Biochemist: What is the target, and where does the antibody sit?

Structural biologist: It is a bacterial MmcQ-like protein. The site spans helices, strands and loops, mixing many lysines with nonpolar patches. Nothing here is measured: structures and outcomes alike come from computer predictions.

Biochemist: The target sequence is MDFLSTQKYILNKHQAKEMFPSGPDMAVYKVCHKMFATLTAEGGVPRVSLKCDPDLALQLREQYPAVRPGFQMNKKHWNTIILDGSVPSAQIQRMIDHSYQLIVDNLPTADRDRLLAAKP

The starting antibody Fv is VH: QVQLKESGPGLVAPSQSLSITCTVSGFSLTKKIVNWVRQPPGKGLEWLGMISNSGLTLYNSALKSRLSISKDNSKSQVFLKMNSLHTDDTARYYCAREYDEYLDYWGQGTTLTVSS VL: DIQMTQSPASLSASVGETVTITCRASGNIFDKLAWYQQKQGKSPQLLVYYADFLADGVPSRFSGSGSGTQYSLKINSLQPEDFGSYYCQHDFTDESTFGGGTKLEIK

This is the structural model for those sequences.
Amino acid sequence: MDFLSTQKYILNKHQAKEMFPSGPDMAVYKVCHKMFATLTAEGGVPRVSLKCDPDLALQLREQYPAVRPGFQMNKKHWNTIILDGSVPSAQIQRMIDHSYQLIVDNLPTADRDRLLAAKP
Amino acid sequence: QVQLKESGPGLVAPSQSLSITCTVSGFSLTKKIVNWVRQPPGKGLEWLGMISNSGLTLYNSALKSRLSISKDNSKSQVFLKMNSLHTDDTARYYCAREYDEYLDYWGQGTTLTVSS
Amino acid sequence: DIQMTQSPASLSASVGETVTITCRASGNIFDKLAWYQQKQGKSPQLLVYYADFLADGVPSRFSGSGSGTQYSLKINSLQPEDFGSYYCQHDFTDESTFGGGTKLEIK
């Protein structure tokens, strides 16, 4: 997946909001005010950072050289994917889904209920 | 009921090593992350490091050369070892459970005094 | 590494007053900030997580706010049980750090 395809997939998550809190070079994606993804093209090759179950994060890093510990982030909870074509698009999509779901599952009950009730 | 309890030697001489045990109950070490935090007398909290559910360790960079964190999942125990103790290492030592990205349960702490 | 500057270091206040404690991060921590209360001789207890969510059982007179590099803990209508020390903590990078603490004393 390239930068634009990754961005589009992230923004298709229910109630995802894009922000640029550190300037235009890093996009931050939130659901209910909690970050679930970052996307940057700084340094030439796009990178997406995603929250991940710590055990799964280690497994993915072993399986894919382009899946690295979270760049400038908490390595126990975050992976960074270098979008160089070596990680299949379906795998990247599953990692985006996983990150989004981790955030939603850990929301306070009232916030999660409000999020689910807002579905079309 | 989630509980954490630290136990250690209480008093140790300078240049020796410390070993503190955190015994946990009410959760599995295969499912949760445990952090170590210390507090010198009359001072603030200092993060020491953590061990993840899968055994990944992260350490305070200023102390990393002297710290080792390990665990025994079957005994529900987390171990903090610190080498080359100084009197500045005198503190109350806590273990705490991490839920998501914050420390939701803390042990009562155990006091270590480093004195000749 | 991200450093946390907490202010004030100490604060005297009377019961019933409103107080505000602040934390400044040396870089953006994306709301990954918690507040802990430590009463004299006790272990720290979680008050606030993710900058503004109250932990279970915490009275509504406590509130967290802020974003980016600037965060605050506000205590409305201060009660006798609120005296003690308060610490912020970020968990955005591999090296989690605490603020220096604020000792809240009775005036």

Structural biologist: H: and L: mark its heavy and light chains, each numbered sequentially, and unprefixed residues are the target's. Each trial is compared with the parent, the best design so far.

Biochemist: What do H:L58Y, H:E101T and L:K32M do?

Structural biologist: The design ranks far higher and becomes the parent. H:Tyr58 in CDR-H2 packs on Lys75 and Lys76, where leucine had no steady contact. H:Thr101 keeps His77 but gives up glutamate's salt bridge to Lys51 and hydrogen bond to Trp78. L:Met32 packs on Trp78, which lysine only grazed. Better packing and one less positive charge facing the lysines may help, though no edit is isolated.

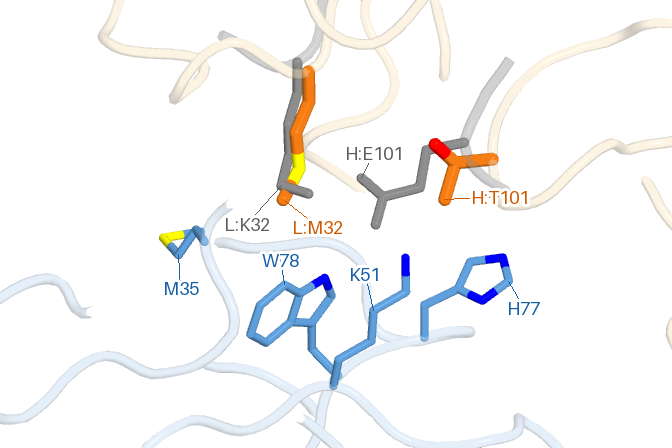
H:E101T and L:K32M near Lys51, His77 and Trp78, with old side chains gray, new ones orange and target residues blue. Throughout, dashed lines are the polar contacts of just the one model drawn; the text counts only contacts that most of the models share.

Biochemist: And H:Y58G, H:T101D and L:F53L?

Structural biologist: The predicted effect is strongly negative, with no reliable pose. Glycine removes the ring lying on Lys75 and Lys76, aspartate puts charge back beside His77, and leucine replaces a CDR-L2 ring touching Lys34, Leu107 and Pro108. Any could contribute.

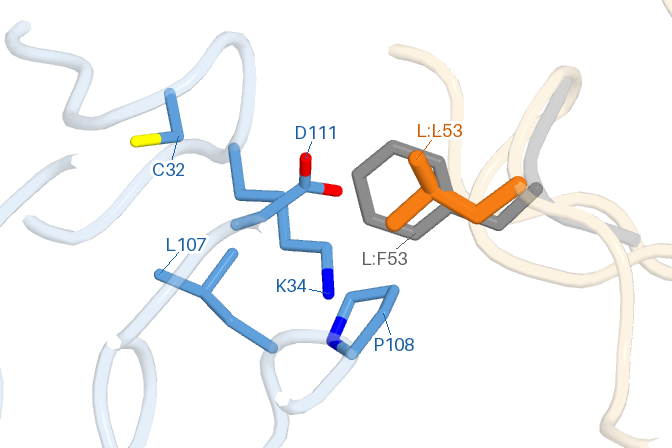
L:F53L beside Lys34, Leu107 and Pro108.

Biochemist: Suppose H:Y58G and L:F53L come with H:S54D instead?

Structural biologist: That ranks lower than the parent, though it has a pose. H:Gly58 makes no steady contact, and L:Leu53 misses Leu107. H:Asp54 trades serine's side-chain hydrogen bond to Asp55 for likely repulsion. The milder drop hints that H:T101D added to the previous one.

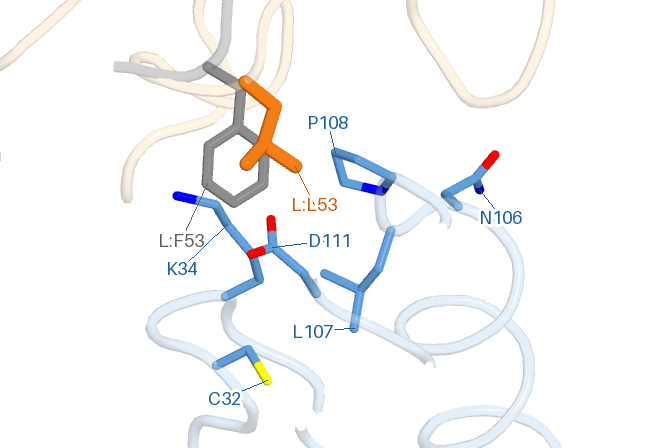
L:F53L with Lys34, Asn106, Leu107 and Pro108.

Biochemist: What about H:S52M, L:T93L and L:D94L?

Structural biologist: They are predicted to be very damaging, leaving the docking uncertain. H:Ser52 and L:Thr93 only brushed the target, but L:Asp94 in CDR-L3 held Lys75 by a salt bridge and a hydrogen bond to its backbone. Leucine's side chain can make neither, a plausible cause.

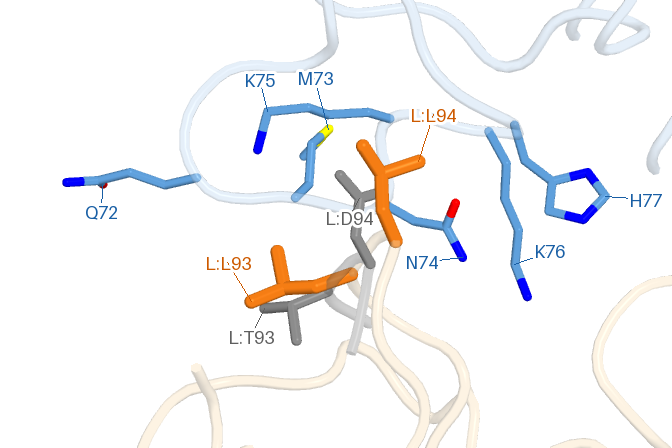
L:D94L and L:T93L laid onto the parent's pose, near Met73, Asn74 and Lys75.

Biochemist: How does L:F53I fare alone?

Structural biologist: It ranks far lower. Isoleucine keeps Lys34 but loses Leu107 and Pro108. Nearby, Lys34 loses its salt bridge with L:Asp52 and a backbone hydrogen bond with L:Tyr50. Being nonpolar seems insufficient here; the flat ring's reach probably matters.

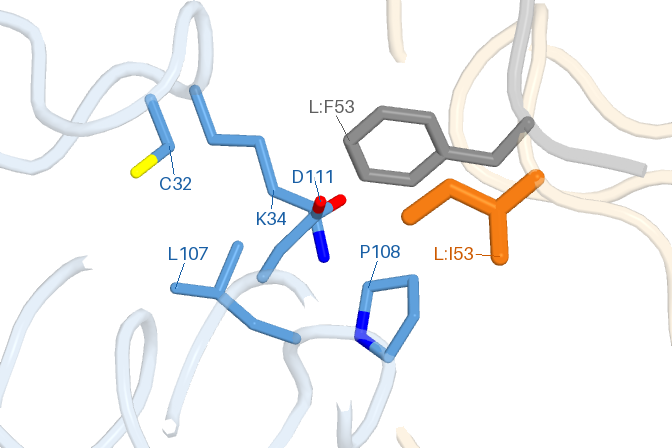
L:F53I near Lys34, Leu107 and Pro108.

Biochemist: And H:Y99F, in CDR-H3?

Structural biologist: The predicted effect is strongly positive, and the edit is carried forward. Tyrosine hydrogen-bonded to the Asn106 backbone; phenylalanine packs on that residue instead, and H:Met50 gains contact with Pro54. Perhaps dropping the hydroxyl lets the interface settle better.

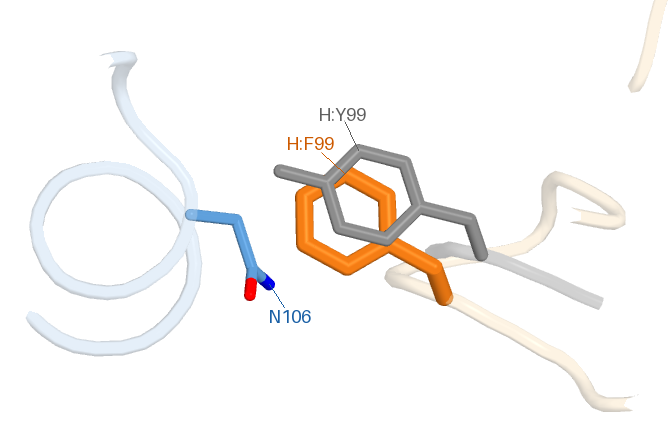
H:Y99F next to Asn106.

Biochemist: What happens with L:Y50R?

Structural biologist: It ranks lower. Arginine keeps tyrosine's contacts with Lys34 and Ile103, adding Asn106 and a hydrogen bond to the Ile103 backbone. But a hydrogen bond to Lys51 gives way to two positive charges close together, which may outweigh the gains.

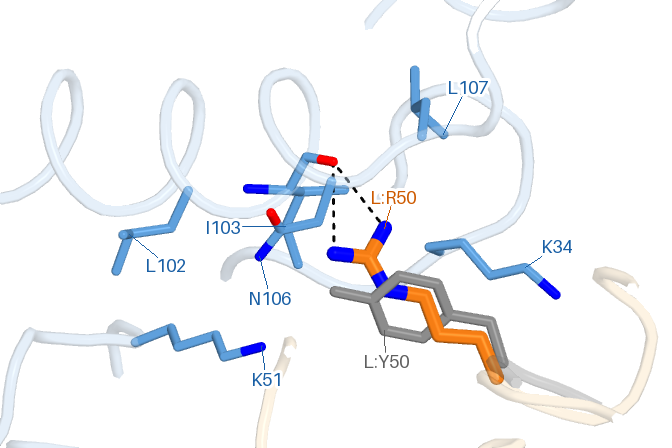
L:Y50R among Lys34, Lys51, Ile103 and Asn106.

Biochemist: Take H:Y58F, H:F99P and H:T101S together.

Structural biologist: The set is predicted to be damaging. The ring at H:58 shifts from Lys76 to Lys75, H:Pro99 loses the packing on Asn106, and H:Ser101 only skims His77. H:Ile33 and H:Met50 also leave Pro54. New salt bridges to Lys76 and Lys34 apparently do not repay the lost packing.

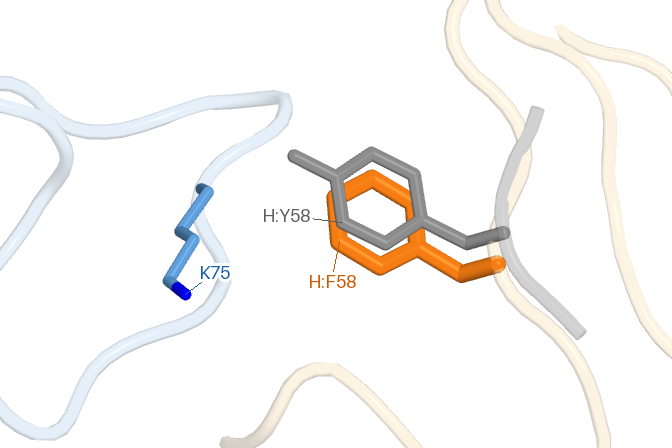
H:Y58F beside Lys75, with the old binder laid onto the new pose.

Biochemist: What of L:F30S, L:L54F and L:D91K?

Structural biologist: This ranks far lower, without a dependable pose. L:Phe30 in CDR-L1 covered Pro21, Met26 and Met35, a nonpolar patch serine is too small to fill. Lysine at L:91, which had a backbone hydrogen bond with Asn74, brings positive charge toward a lysine-rich loop. L:Leu54 had no steady contact, so the other two are likelier causes.

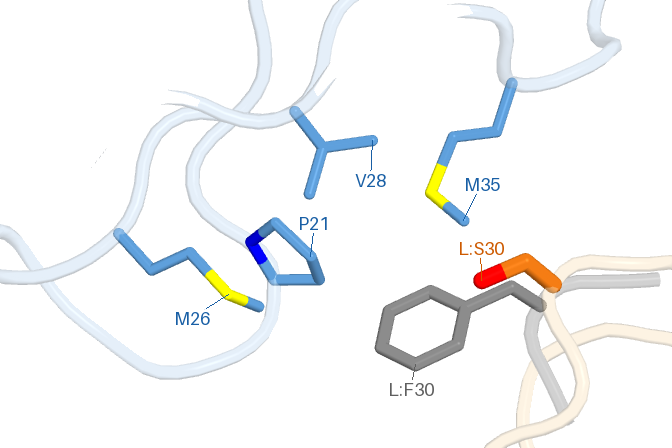
L:F30S laid onto the parent's pose, by Pro21, Met26, Val28 and Met35.

Biochemist: How about L:F53Y?

Structural biologist: The predicted effect is negative. Tyrosine keeps Lys34 and Pro108 and gains a hydrogen bond to the Cys32 backbone, but loses Leu107. Leucine and isoleucine lost it too, suggesting that this contact is part of phenylalanine's advantage.

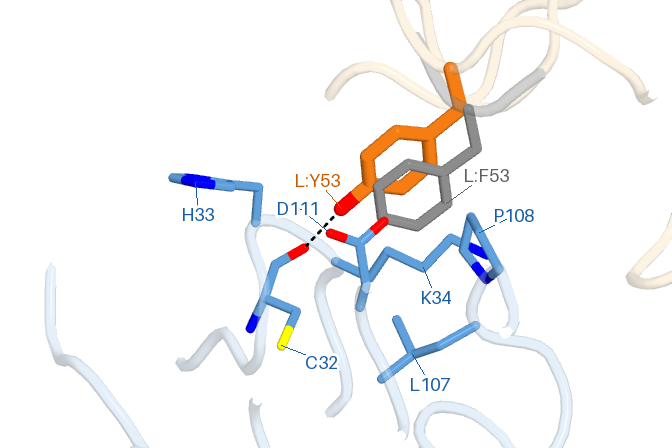
L:F53Y with Cys32, Lys34, Leu107 and Pro108.

Biochemist: And L:Y49V, in the framework?

Structural biologist: It is predicted to be highly damaging. Tyrosine hydrogen-bonded to the Asn106 backbone and packed on Pro108. Valine, short and without a hydroxyl, does neither and only grazes Lys34. This framework residue appears to be a working part of the interface.

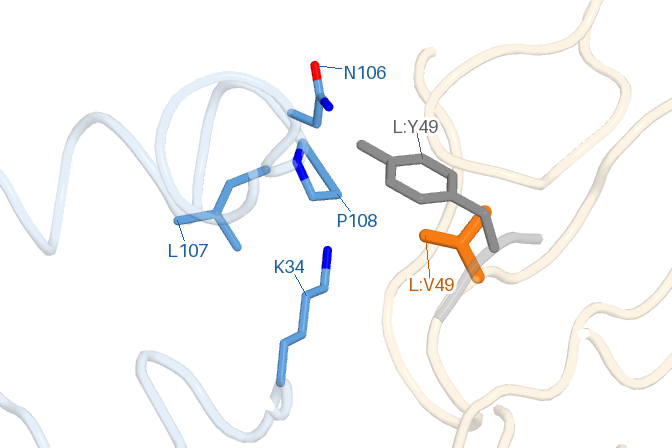
L:Y49V near Lys34, Asn106 and Pro108.

Biochemist: What do H:M50Q, H:N53L and L:F30H give?

Structural biologist: A design that ranks much lower. H:Gln50 gains a hydrogen bond to Lys76 but loses Pro54, as does H:Leu56. H:53 stays marginal either way. L:His30 keeps Met35 while losing Pro21 and Met26. Polar replacements seem to suit these nonpolar surfaces poorly.

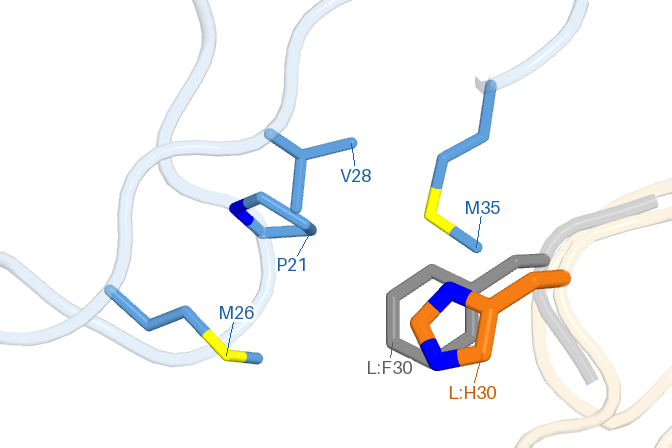
L:F30H facing Pro21, Met26, Val28 and Met35.

Biochemist: Now H:S52Y, H:F99Y and L:M32D?

Structural biologist: Their predicted effect is strongly negative. H:Tyr52 swaps serine's hydrogen bond to Asp55 for packing on Pro54, Leu58 and Lys76, perhaps crowding out H:Met50 and H:Leu56, which both lose Pro54. L:Asp32 leaves Met35 and Trp78 to hydrogen-bond with Asn74. H:Tyr99 bonds to Asn106 again, but undoes an edit that helped alone.

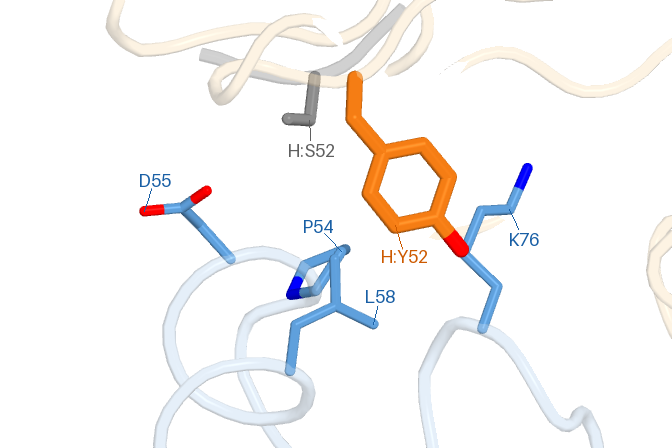
H:S52Y among Pro54, Asp55, Leu58 and Lys76.

Biochemist: What about H:I33V, L:Y49R and L:D94K?

Structural biologist: The variant ranks far lower and finds no convincing pose. Valine shortens a side chain resting on Pro54, arginine replaces the ring on Pro108, and lysine reverses the charge paired with Lys75. Repulsion there is plausible, but the effects cannot be separated.

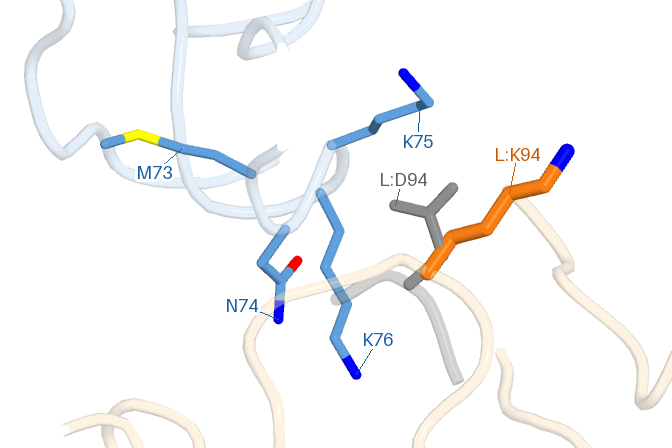
L:D94K near Asn74, Lys75 and Lys76.

Biochemist: And L:N28L, L:D31E and L:Y50R?

Structural biologist: The combination is predicted to be advantageous and becomes the parent. L:Leu28 packs on Ser22, where asparagine had no steady contact, and L:Glu31 keeps aspartate's salt bridge to Lys30. L:Arg50 holds Lys34 but loses Ile103 and sits close to the like-charged Lys51. Since it ranked lower alone, its companions probably compensate or alter its setting; the contacts do not settle how.

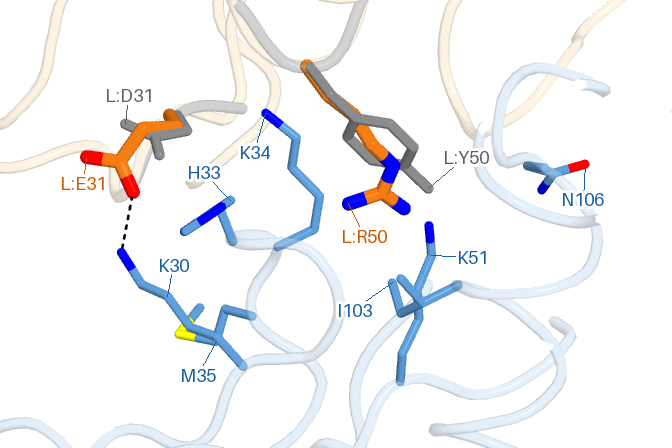
L:Y50R and L:D31E with Lys30, Lys34 and Lys51.

Biochemist: How do H:S54D, H:Y58W and L:Y49W fare?

Structural biologist: They rank much lower. H:Asp54 again loses a hydrogen bond and faces Asp55 with the same charge. H:Trp58 adds Pro54 to its contact with Lys76. L:Trp49 packs on Asn106, Leu107 and Pro108 but lacks tyrosine's bond to the Asn106 backbone. The extra bulk seems not to offset the polar losses.

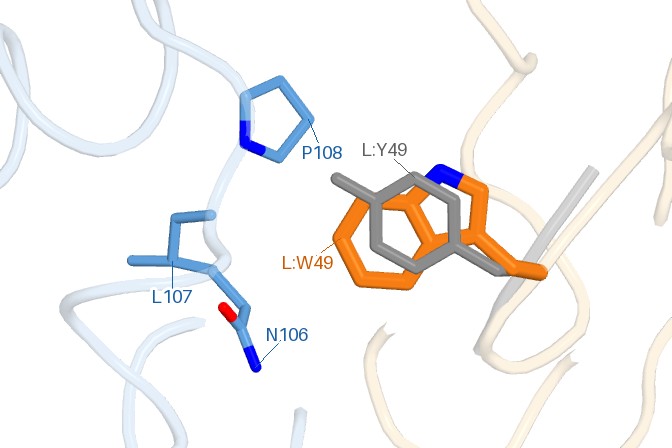
L:Y49W against Asn106, Leu107 and Pro108.

Biochemist: Which design is best overall?

Structural biologist: The one carrying H:L58Y, H:Y99F, H:E101T, L:N28L, L:D31E, L:K32M and L:Y50R. It ranks far higher than the start, with a confidently predicted interface.

Its sequence is VH: QVQLKESGPGLVAPSQSLSITCTVSGFSLTKKIVNWVRQPPGKGLEWLGMISNSGLTYYNSALKSRLSISKDNSKSQVFLKMNSLHTDDTARYYCAREFDTYLDYWGQGTTLTVSS VL: DIQMTQSPASLSASVGETVTITCRASGLIFEMLAWYQQKQGKSPQLLVYRADFLADGVPSRFSGSGSGTQYSLKINSLQPEDFGSYYCQHDFTDESTFGGGTKLEIK

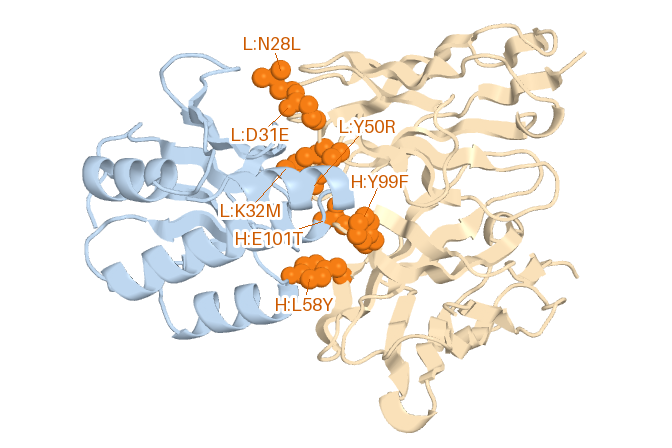
The final complex, with the target pale blue, the binder pale orange and side chains that differ from the start as orange spheres.

Biochemist: So what does this target want from a binder?

Structural biologist: The predictions favor well-fitted rings. Single edits support phenylalanine at L:53 across Lys34, Leu107 and Pro108, phenylalanine at H:99 on Asn106, and tyrosine at L:49, bonding to the Asn106 backbone and packing on Pro108.

Grouped edits suggest, less firmly, L:Phe30 on the Pro21, Met26 and Met35 patch, H:Tyr58 on Lys76, L:Met32 on Trp78, neutral H:Thr101 by His77, and nonpolar cover for Pro54. The best design also pairs acids with lysines, L:Glu31 with Lys30, L:Asp52 with Lys34, L:Asp94 with Lys75 and H:Asp100 with Lys51, while small serines at H:52 and H:54 hydrogen-bond to Asp55.

The predictions disfavor shrinking those rings, trading nonpolar packing for an extra hydrogen bond, and placing an acid beside Asp55 or positive charge near the lysines. L:Arg50 is the exception, accepted only alongside other edits.